# An antibody Fv against the J domain of C3E7.11c

The target is the J domain of the uncharacterized J domain-containing protein C3E7.11c from *Schizosaccharomyces pombe*.

Target sequence: DYYDILNISVDADGDTIKKSYRRLAILYHPDKNRENPEAAREKFQKLAEAYQVLSDPKLREKYDKLG

Starting binder, an antibody Fv with each chain numbered sequentially from its first residue: VH: EVQLQESGPGLVKPSETLSLTCTVSGDSISGSSWNWIRQPPGRALEWMGYIRNDGVTYYSLSLRSRITISRDTSKNQYSLRLSSVTAADTAMYYCALESNGRVAMDYWGQGTTVTVSS VL: DIVLTQSPSSLSASVGDRVTITCRASESVDDDGDIVIHWFQQKPGKAPKLLIYLDSFLASGVPSRFSGSGSGTDFTLTISSLQPEDFATYYCQQDNSRIYTFGQGTKLEIK

In silico complex, binder last:
Amino acid sequence: DYYDILNISVDADGDTIKKSYRRLAILYHPDKNRENPEAAREKFQKLAEAYQVLSDPKLREKYDKLG
Amino acid sequence: EVQLQESGPGLVKPSETLSLTCTVSGDSISGSSWNWIRQPPGRALEWMGYIRNDGVTYYSLSLRSRITISRDTSKNQYSLRLSSVTAADTAMYYCALESNGRVAMDYWGQGTTVTVSS
Amino acid sequence: DIVLTQSPSSLSASVGDRVTITCRASESVDDDGDIVIHWFQQKPGKAPKLLIYLDSFLASGVPSRFSGSGSGTDFTLTISSLQPEDFATYYCQQDNSRIYTFGQGTKLEIK
């Protein structure tokens, strides 16, 4: 669930989505998690995917409908 | 490859409205914020404002009374209007895209010069 | 607006030197404590190029001699061993999620 991945409410606005993604991207960036770089890359990819969908109103609406 | 290109009149008369368009072309890109930045000759970069995918705009405080940024999603274009220009608005104008991956302005146009003169 | 003050405003250095440029924000982030800094390089007649994003991450294709660090209100860009292509003007840019500002720039010249 993209909302769980970004640790935000399903009602979150664009400011909240951007702030959460930014904070989490810094925390989980592969450069800061070198002890297991493959797991870090997978986590970072999931964050980026969630942000890509939830930050775009058309993609977000489609995602919410498909549940 | 994503490309941005600024277009519009290079000369604008004082008190009139400066109007520029940024056209985005190339592969599909996940961008989150669509920015305008200017740079007067020999001076520092000045962020002017952006529009997000959700239509929300933020403008620099110094320009907020005179600036409008809008987006035509059907044409992959976004525009800048700056009203009541003076010679102080003479600058190179850049459009820039903040990609989703970096949340930073990583794609820039080449810039277009606008001169405000009678 | 948050004011960014870069230090120094200009400097001369030789190829091979280590250079540090600082960027200080006029206020810590309002509620969330979340000013992030991006760094840009600009050569004469060219658009700026992103070097460092989110304080410390290298943009694609940027050499590892560039690094960024800092937090709160104090941020630095370091070039560990200057190369001839590094002579340019450098800008920091704050991102508080809403309103952006650029520093006044640091011009790095060959000595």

Every structure and every verdict on binding below is computed; no laboratory affinity measurement stands behind any of them.

## Heavy CDR-H2 and light CDR-L3

Q: Would R to G at heavy position 52, in CDR-H2, together with Y to F at light position 100, in CDR-L3, be a step backward for this binder's predicted binding?

A: Yes, binding is predicted to worsen by a large margin, so the starting design remains the running best. In that design, heavy R52 packs against the target's G14 and forms a salt bridge with its D15, while light Y100 hydrogen-bonds to the target's K18. With both mutations in place, the model no longer settles on where the binder sits, so new contacts can't be read. A likely reason is that glycine has no charge to offer D15 and phenylalanine has no hydroxyl to offer K18, though the pair can't be split.

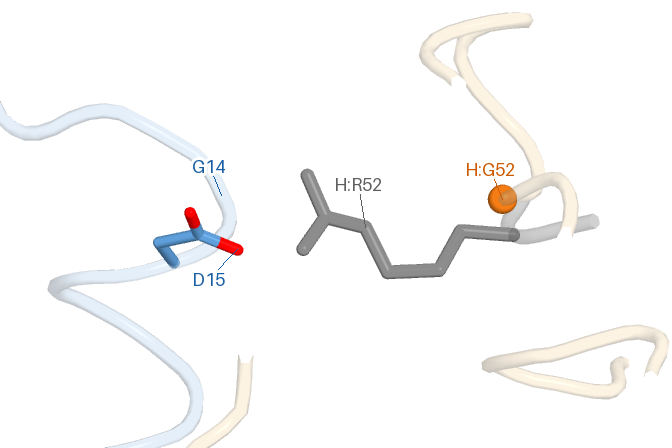
Close-up of heavy R52G, with the old side chain in gray, the new one in orange and the target's G14 and D15 in blue. Only one of the repeated predictions is pictured each time, with dashes for its possible hydrogen bonds; the text follows the consensus of the predictions, so the two can differ.

Q: Determine whether predicted binding rises after R to Y at position 52 and D to E at position 54, both in heavy CDR-H2.

A: No, it is predicted to fall, again by a lot, and the running best stays as it was. Heavy R52 is the residue bridged to the target's D15; heavy D54 packs on the target's P57. Once more the modelled placement of the binder becomes uncertain, and the contacts of the new side chains can't be trusted. Tyrosine is large but uncharged, so the loss of the ion pair with D15 probably matters. What D54E contributes is unknown, since it keeps the negative charge and is not tried alone.

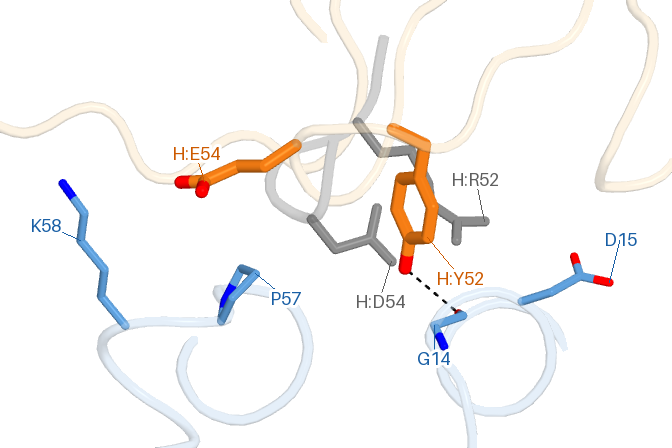
Close-up of heavy R52Y and D54E, with the target's G14, D15, P57 and K58.

## Heavy CDR-H1, CDR-H3 and CDR-H2

Q: Up, down, or flat: predicted binding after S to T at heavy position 30, in CDR-H1, and G to L at heavy position 101, in CDR-H3?

A: Up. The design is predicted to bind better, and both mutations carry forward into the new running best. The listed contacts don't explain why. Heavy S30 hydrogen-bonds to the target's Q52, and its replacement T30 only grazes that residue. At 101, the backbone hydrogen bond to the target's Y21 is there before and after. Leucine does add nonpolar bulk that glycine lacks, which may help, but this step doesn't separate the two mutations.

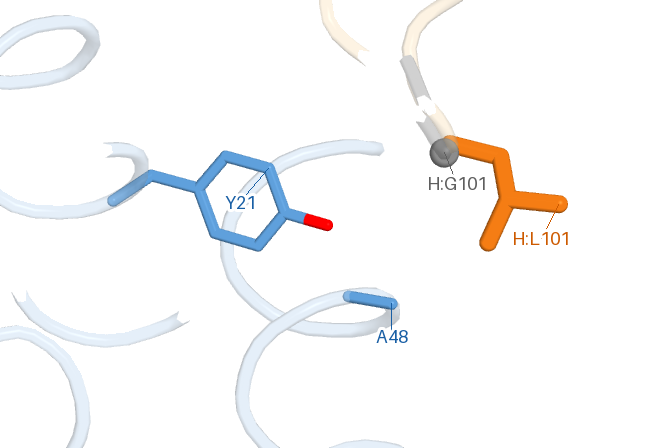
Close-up of heavy G101L, with the target's Y21 and A48.

Q: Does S to R at heavy position 32, in CDR-H1, combined with Y to R at heavy position 58, in CDR-H2, do anything to predicted binding at all?

A: Yes, it is predicted to weaken it, and the running best is unchanged. On paper the new arginines look busy. Heavy R32 bridges to the target's D15 and hydrogen-bonds to the backbone of G14, and heavy R58 also bridges to D15, where Y58 had made a hydrogen bond. But S32's packing on the target's Y51 is gone, and R32 now lies close to K18, another positive charge, which probably costs something. Elsewhere, the backbone hydrogen bond from heavy L101 to Y21 disappears, and light F57 loses its packing on D31 and K32. New contacts appear too, including a salt bridge from light D34 to R23, yet they don't rescue the prediction.

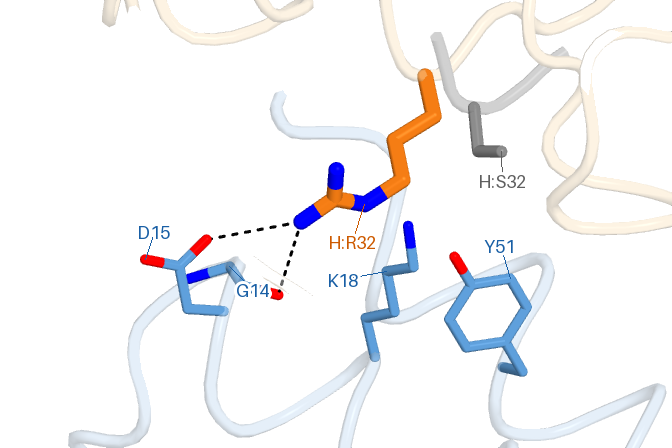
Close-up of heavy S32R, with the target's G14, D15, K18 and Y51.

Q: We would like to know, if possible, whether the variant with Y to F at both position 50 and position 58 of heavy CDR-H2 should be considered a predicted downgrade from the running best.

A: Yes, a downgrade, and it is not kept. Heavy Y58 hydrogen-bonds to the target's D15 and packs against it; F58 holds no lasting contact. Heavy Y50 only brushed the target's K18, and F50 loses even that. Each mutation removes just a hydroxyl, so the lost hydrogen bond from position 58 is the likelier cause, though the two are tested together.

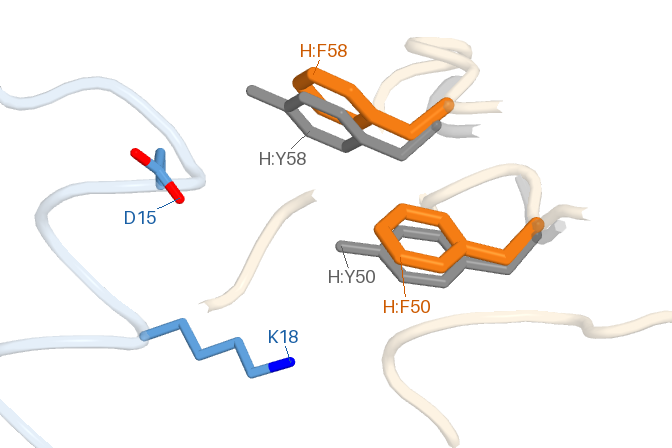
Close-up of heavy Y58F and Y50F, with the target's D15 and K18.

## Heavy CDR-H2 with light CDR-L1 and CDR-L2

Q: Would R to T at heavy position 52, in CDR-H2, with G to N at light position 33, in CDR-L1, be a step backward in predicted binding?

A: Yes, a large one, and the running best stands. Heavy T52 has no lasting contact with the target, so both the packing on G14 and the salt bridge with D15 are lost. Light position 33 shows no steady contact before or after. Heavy N53 gains a hydrogen bond to the backbone of the target's S55 and packing on P57, while light D95 loses its salt bridge with K18. Threonine is short and uncharged, which probably explains why it can't stand in for arginine opposite D15.

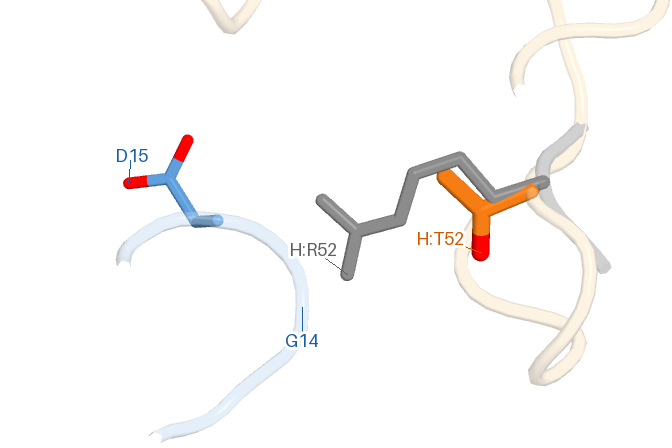
Close-up of heavy R52T, with the target's G14 and D15.

Q: Determine whether predicted binding rises after N to Y at heavy position 53, in CDR-H2, and F to S at light position 57, in CDR-L2.

A: No, it is predicted to fall sharply, so neither mutation is kept. Light F57 packs on the target's I26, H29, D31 and K32; S57 keeps only a hydrogen bond to H29. Heavy Y53 does gain packing on D56 and P57, where N53 made only glancing contact. Other losses follow, among them heavy S32's packing on Y51 and light D95's salt bridge with R22. Serine is small and polar, so it probably can't replace the broad aromatic surface of phenylalanine, but Y53 may share the blame.

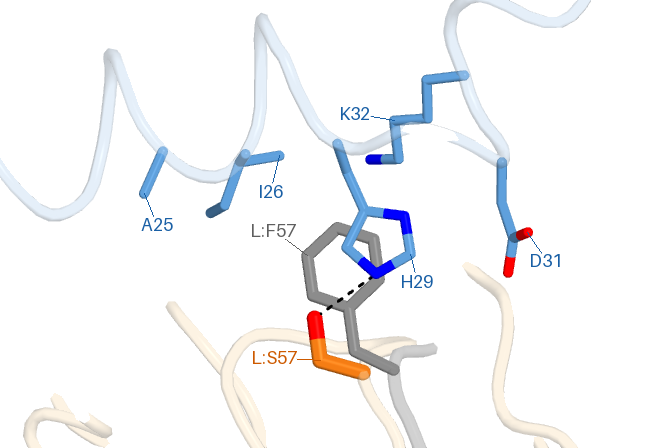
Close-up of light F57S, with the target's A25, I26, H29, D31 and K32.

Q: Up, down, or flat: predicted binding after Y to W at heavy position 58, in CDR-H2, and D to S at light position 32, in CDR-L1?

A: Down, and the running best stays. Heavy W58 merely grazes the target's D15, without the hydrogen bond that Y58 makes. Light D32 forms a salt bridge with the target's K19 in the running best, and S32 has no steady contact. Serine carries no charge to pair with lysine, so both changes plausibly contribute, in unknown shares.

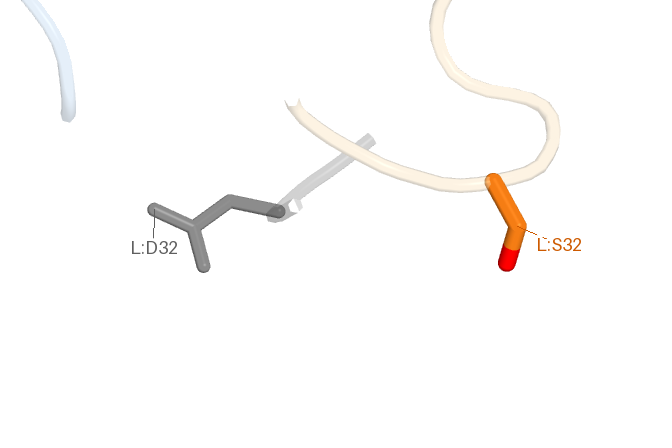
Close-up of light D32S, the old binder laid onto the new pose, with no target residue near enough to be drawn.

Q: Does R to W at heavy position 52, in CDR-H2, along with F to N at light position 57, in CDR-L2, do anything to predicted binding at all?

A: Yes, it is predicted to weaken it greatly, and the running best is untouched. Heavy W52 packs on the target's K18 instead of pairing with D15. Light N57 hydrogen-bonds to H29 but gives up the packing on I26, D31 and K32. Light D34 picks up a salt bridge with R23, evidently not enough to compensate. The probable reason is that each replacement lacks what its position supplied: positive charge at 52, aromatic surface at 57.

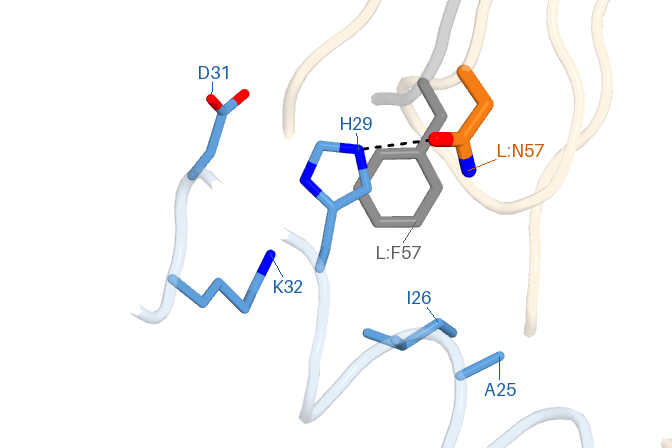
Close-up of light F57N, with the target's A25, I26, H29, D31 and K32.

## Heavy CDRs and light CDR-L2

Q: We would like to know, if possible, whether the variant with N to L at heavy position 100, in CDR-H3, and D to F at light position 55, in CDR-L2, should be considered a predicted downgrade from the running best.

A: No, an upgrade, and both mutations carry forward into the new running best. Heavy N100 packs on the target's Y51; L100 packs on Y51 and Q52. Light D55 has no steady contact, whereas F55 packs on I26. Both new side chains are nonpolar, which probably suits Y51 and I26 better than the polar ones did. The gain belongs to the pair.

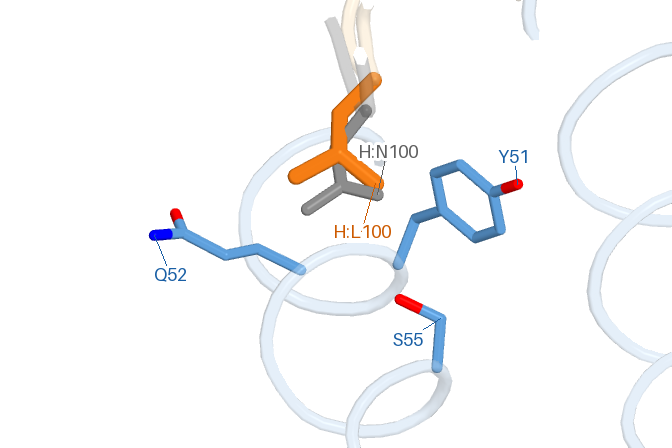
Close-up of heavy N100L, with the target's Y51, Q52 and S55.

Q: Now that the running best has changed, would S to R at heavy position 32, in CDR-H1, with Y to R at heavy position 58, in CDR-H2, be a step backward in predicted binding?

A: Yes, binding is again predicted to worsen, and the pair is left out. As before, both arginines bridge to the target's D15, R32 sits close to the like-charged K18, and S32's packing on Y51 is lost. This time light Y53 also loses its hydrogen bond to H29, and light F57 its packing on D31. Crowding positive charge near K18 remains a plausible cost that the added salt bridges don't repay.

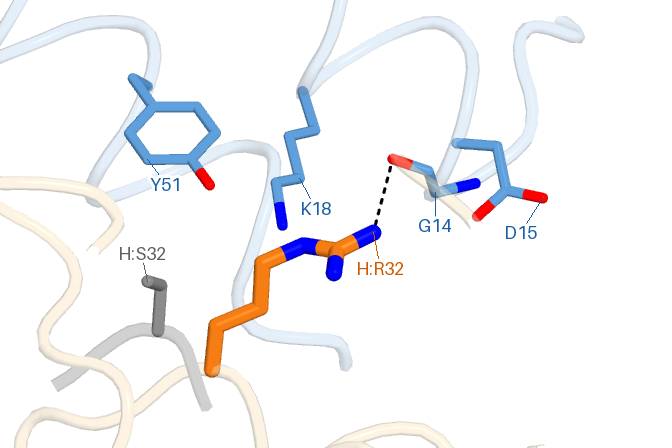
Close-up of heavy S32R in the newer running best, with the target's G14, D15, K18 and Y51.

## Light CDR-L1 and heavy CDR-H3

Q: Determine whether predicted binding rises after D to I at light position 32, in CDR-L1, and Y to T at light position 53, a framework residue beside CDR-L2.

A: No, it is predicted to fall, and the running best stays. Light Y53 hydrogen-bonds to the target's H29, and T53 makes no lasting contact. Light D32 no longer touches the target steadily in this running best, and I32 only skims R23. Nearby, light F55 loses its packing on I26 and heavy V103 its packing on K18. The lost contact with H29 is a reasonable suspect, but the mutations aren't separated.

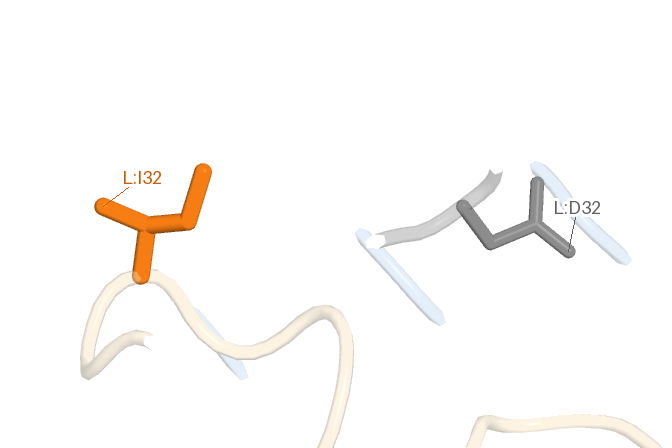
Close-up of light D32I, the old binder laid onto the new pose, with no target residue near enough to be drawn.

Q: Up, down, or flat: predicted binding after L to G at position 101 and V to A at position 103, both in heavy CDR-H3?

A: Down, so L101 and V103 stay. Heavy L101 packs on the target's F44 and makes a backbone hydrogen bond to Y21; G101 keeps only the hydrogen bond. Heavy V103 packs on K18 and Y21, while A103 packs on R22 instead. Heavy S32 also loses its packing on Y51. Both mutations trim nonpolar surface, which is the likely cost.

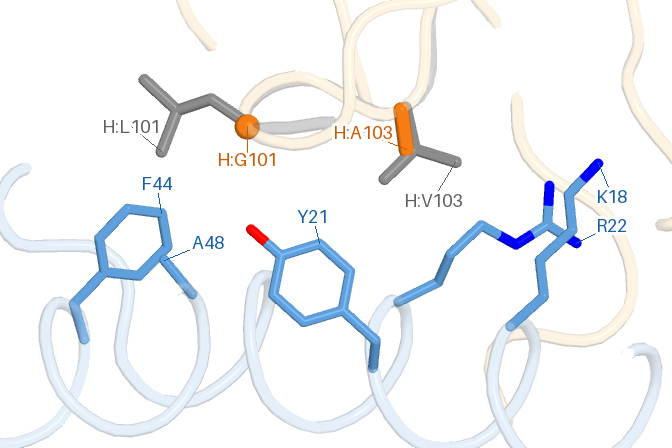
Close-up of heavy V103A and L101G, with the target's K18, Y21, R22, F44 and A48.

## Light CDR-L3 and its surroundings

Q: Does S to T at position 97 with R to K at position 98, both in light CDR-L3, do anything to predicted binding at all?

A: Yes, it is predicted to strengthen it, and both mutations join the running best. Light S97 packs on the target's K19 and hydrogen-bonds to R22. T97 keeps the bond to R22, adds a backbone hydrogen bond to K18, and packs on D15 rather than K19. Light K98 also packs on D15, which R98 only grazed. Lysine keeps the positive charge, a sensible match for D15, but credit is shared.

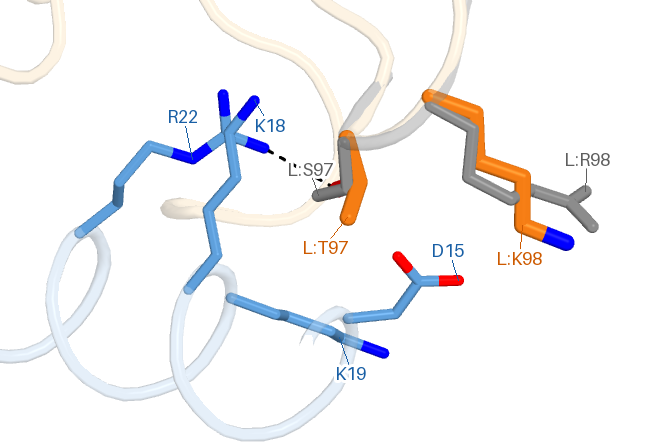
Close-up of light S97T and R98K, with the target's D15, K18, K19 and R22.

Q: We would like to know, if possible, whether the variant with Y to A at heavy position 58, in CDR-H2, and V to L at light position 36, in CDR-L1, should be considered a predicted downgrade from the running best.

A: Yes, a steep one, and it is set aside. Heavy A58 reaches nothing on the target, so the hydrogen bond to D15 is lost. Light L36 packs on R22 just as V36 does. Light K98 trades its packing on D15 for a salt bridge, and light T97 loses its backbone hydrogen bond to K18. Alanine's small, nonpolar side chain can't replace tyrosine's hydrogen bond, which probably accounts for part of the drop.

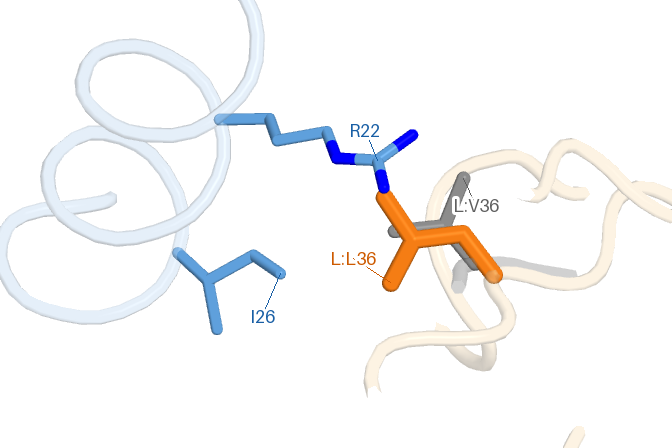
Close-up of light V36L, with the target's R22 and I26.

Q: Would S to R at heavy position 32, in CDR-H1, with T to G at light position 97, in CDR-L3, be a step backward in predicted binding?

A: Yes, binding is predicted to worsen, and the running best holds. Heavy R32 takes a different course here: it still packs on the target's Y51, and it hydrogen-bonds to S55 and to the backbone of Q52. Light G97, however, only skims D15, K18 and R22, where T97 had firm contacts. Glycine has no side chain to offer, so the loss at 97 may outweigh the gains at 32.

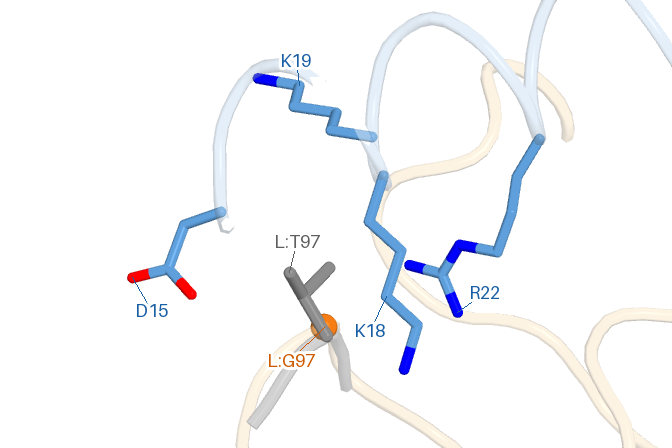
Close-up of light T97G, with the target's D15, K18, K19 and R22.

The overall best is therefore the design carrying heavy S30T, N100L and G101L with light D55F, S97T and R98K. It is predicted to bind far better than the starting design.

Final binder: VH: EVQLQESGPGLVKPSETLSLTCTVSGDSITGSSWNWIRQPPGRALEWMGYIRNDGVTYYSLSLRSRITISRDTSKNQYSLRLSSVTAADTAMYYCALESLLRVAMDYWGQGTTVTVSS VL: DIVLTQSPSSLSASVGDRVTITCRASESVDDDGDIVIHWFQQKPGKAPKLLIYLFSFLASGVPSRFSGSGSGTDFTLTISSLQPEDFATYYCQQDNTKIYTFGQGTKLEIK

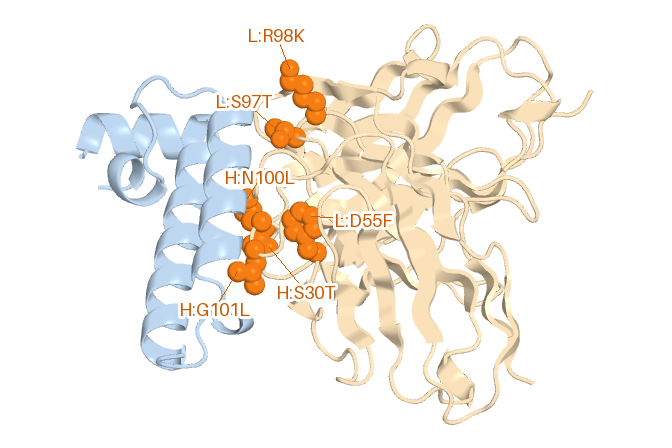
The whole final complex, target in pale blue and binder in pale orange, with the side chains that differ from the start as orange spheres.

## What this target wants from a binder

The predictions favor a binder that answers the target's D15 with heavy R52 and Y58. At 52, glycine, tyrosine, threonine and tryptophan all fare far worse, which points to a long, positively charged side chain. At 58, phenylalanine, tryptophan, alanine and arginine all lose ground, which points to tyrosine with its hydroxyl. Each of these mutations came with a partner, so the evidence is consistent rather than clean.

Nonpolar side chains look favorable at heavy 100, 101 and 103, facing Y51, F44 and Y21. Leucine at 101 is the best supported: adding it accompanies a gain and removing it a loss, though never alone. On the light chain, F57 and F55 give I26 an aromatic partner. Serine and asparagine at 57 keep a hydrogen bond to H29 but go with large predicted losses. Y53, which also bonds to H29, seems worth keeping.

In light CDR-L3, threonine at 97 and lysine at 98 are favored together near D15, K18 and R22. Heavy E98 and light D95 supply negative charge to K18 and R22; neither was varied, so their importance is only inferred.

What to avoid, on these predictions, is small or uncharged replacements at heavy 52, loss of the tyrosine at heavy 58, and small polar residues at light 57. Arginine at heavy 32 is also a poor bet: it accompanies a decline all three times, even when it makes new contacts. More contacts, or more salt bridges to D15, do not by themselves mean better predicted binding.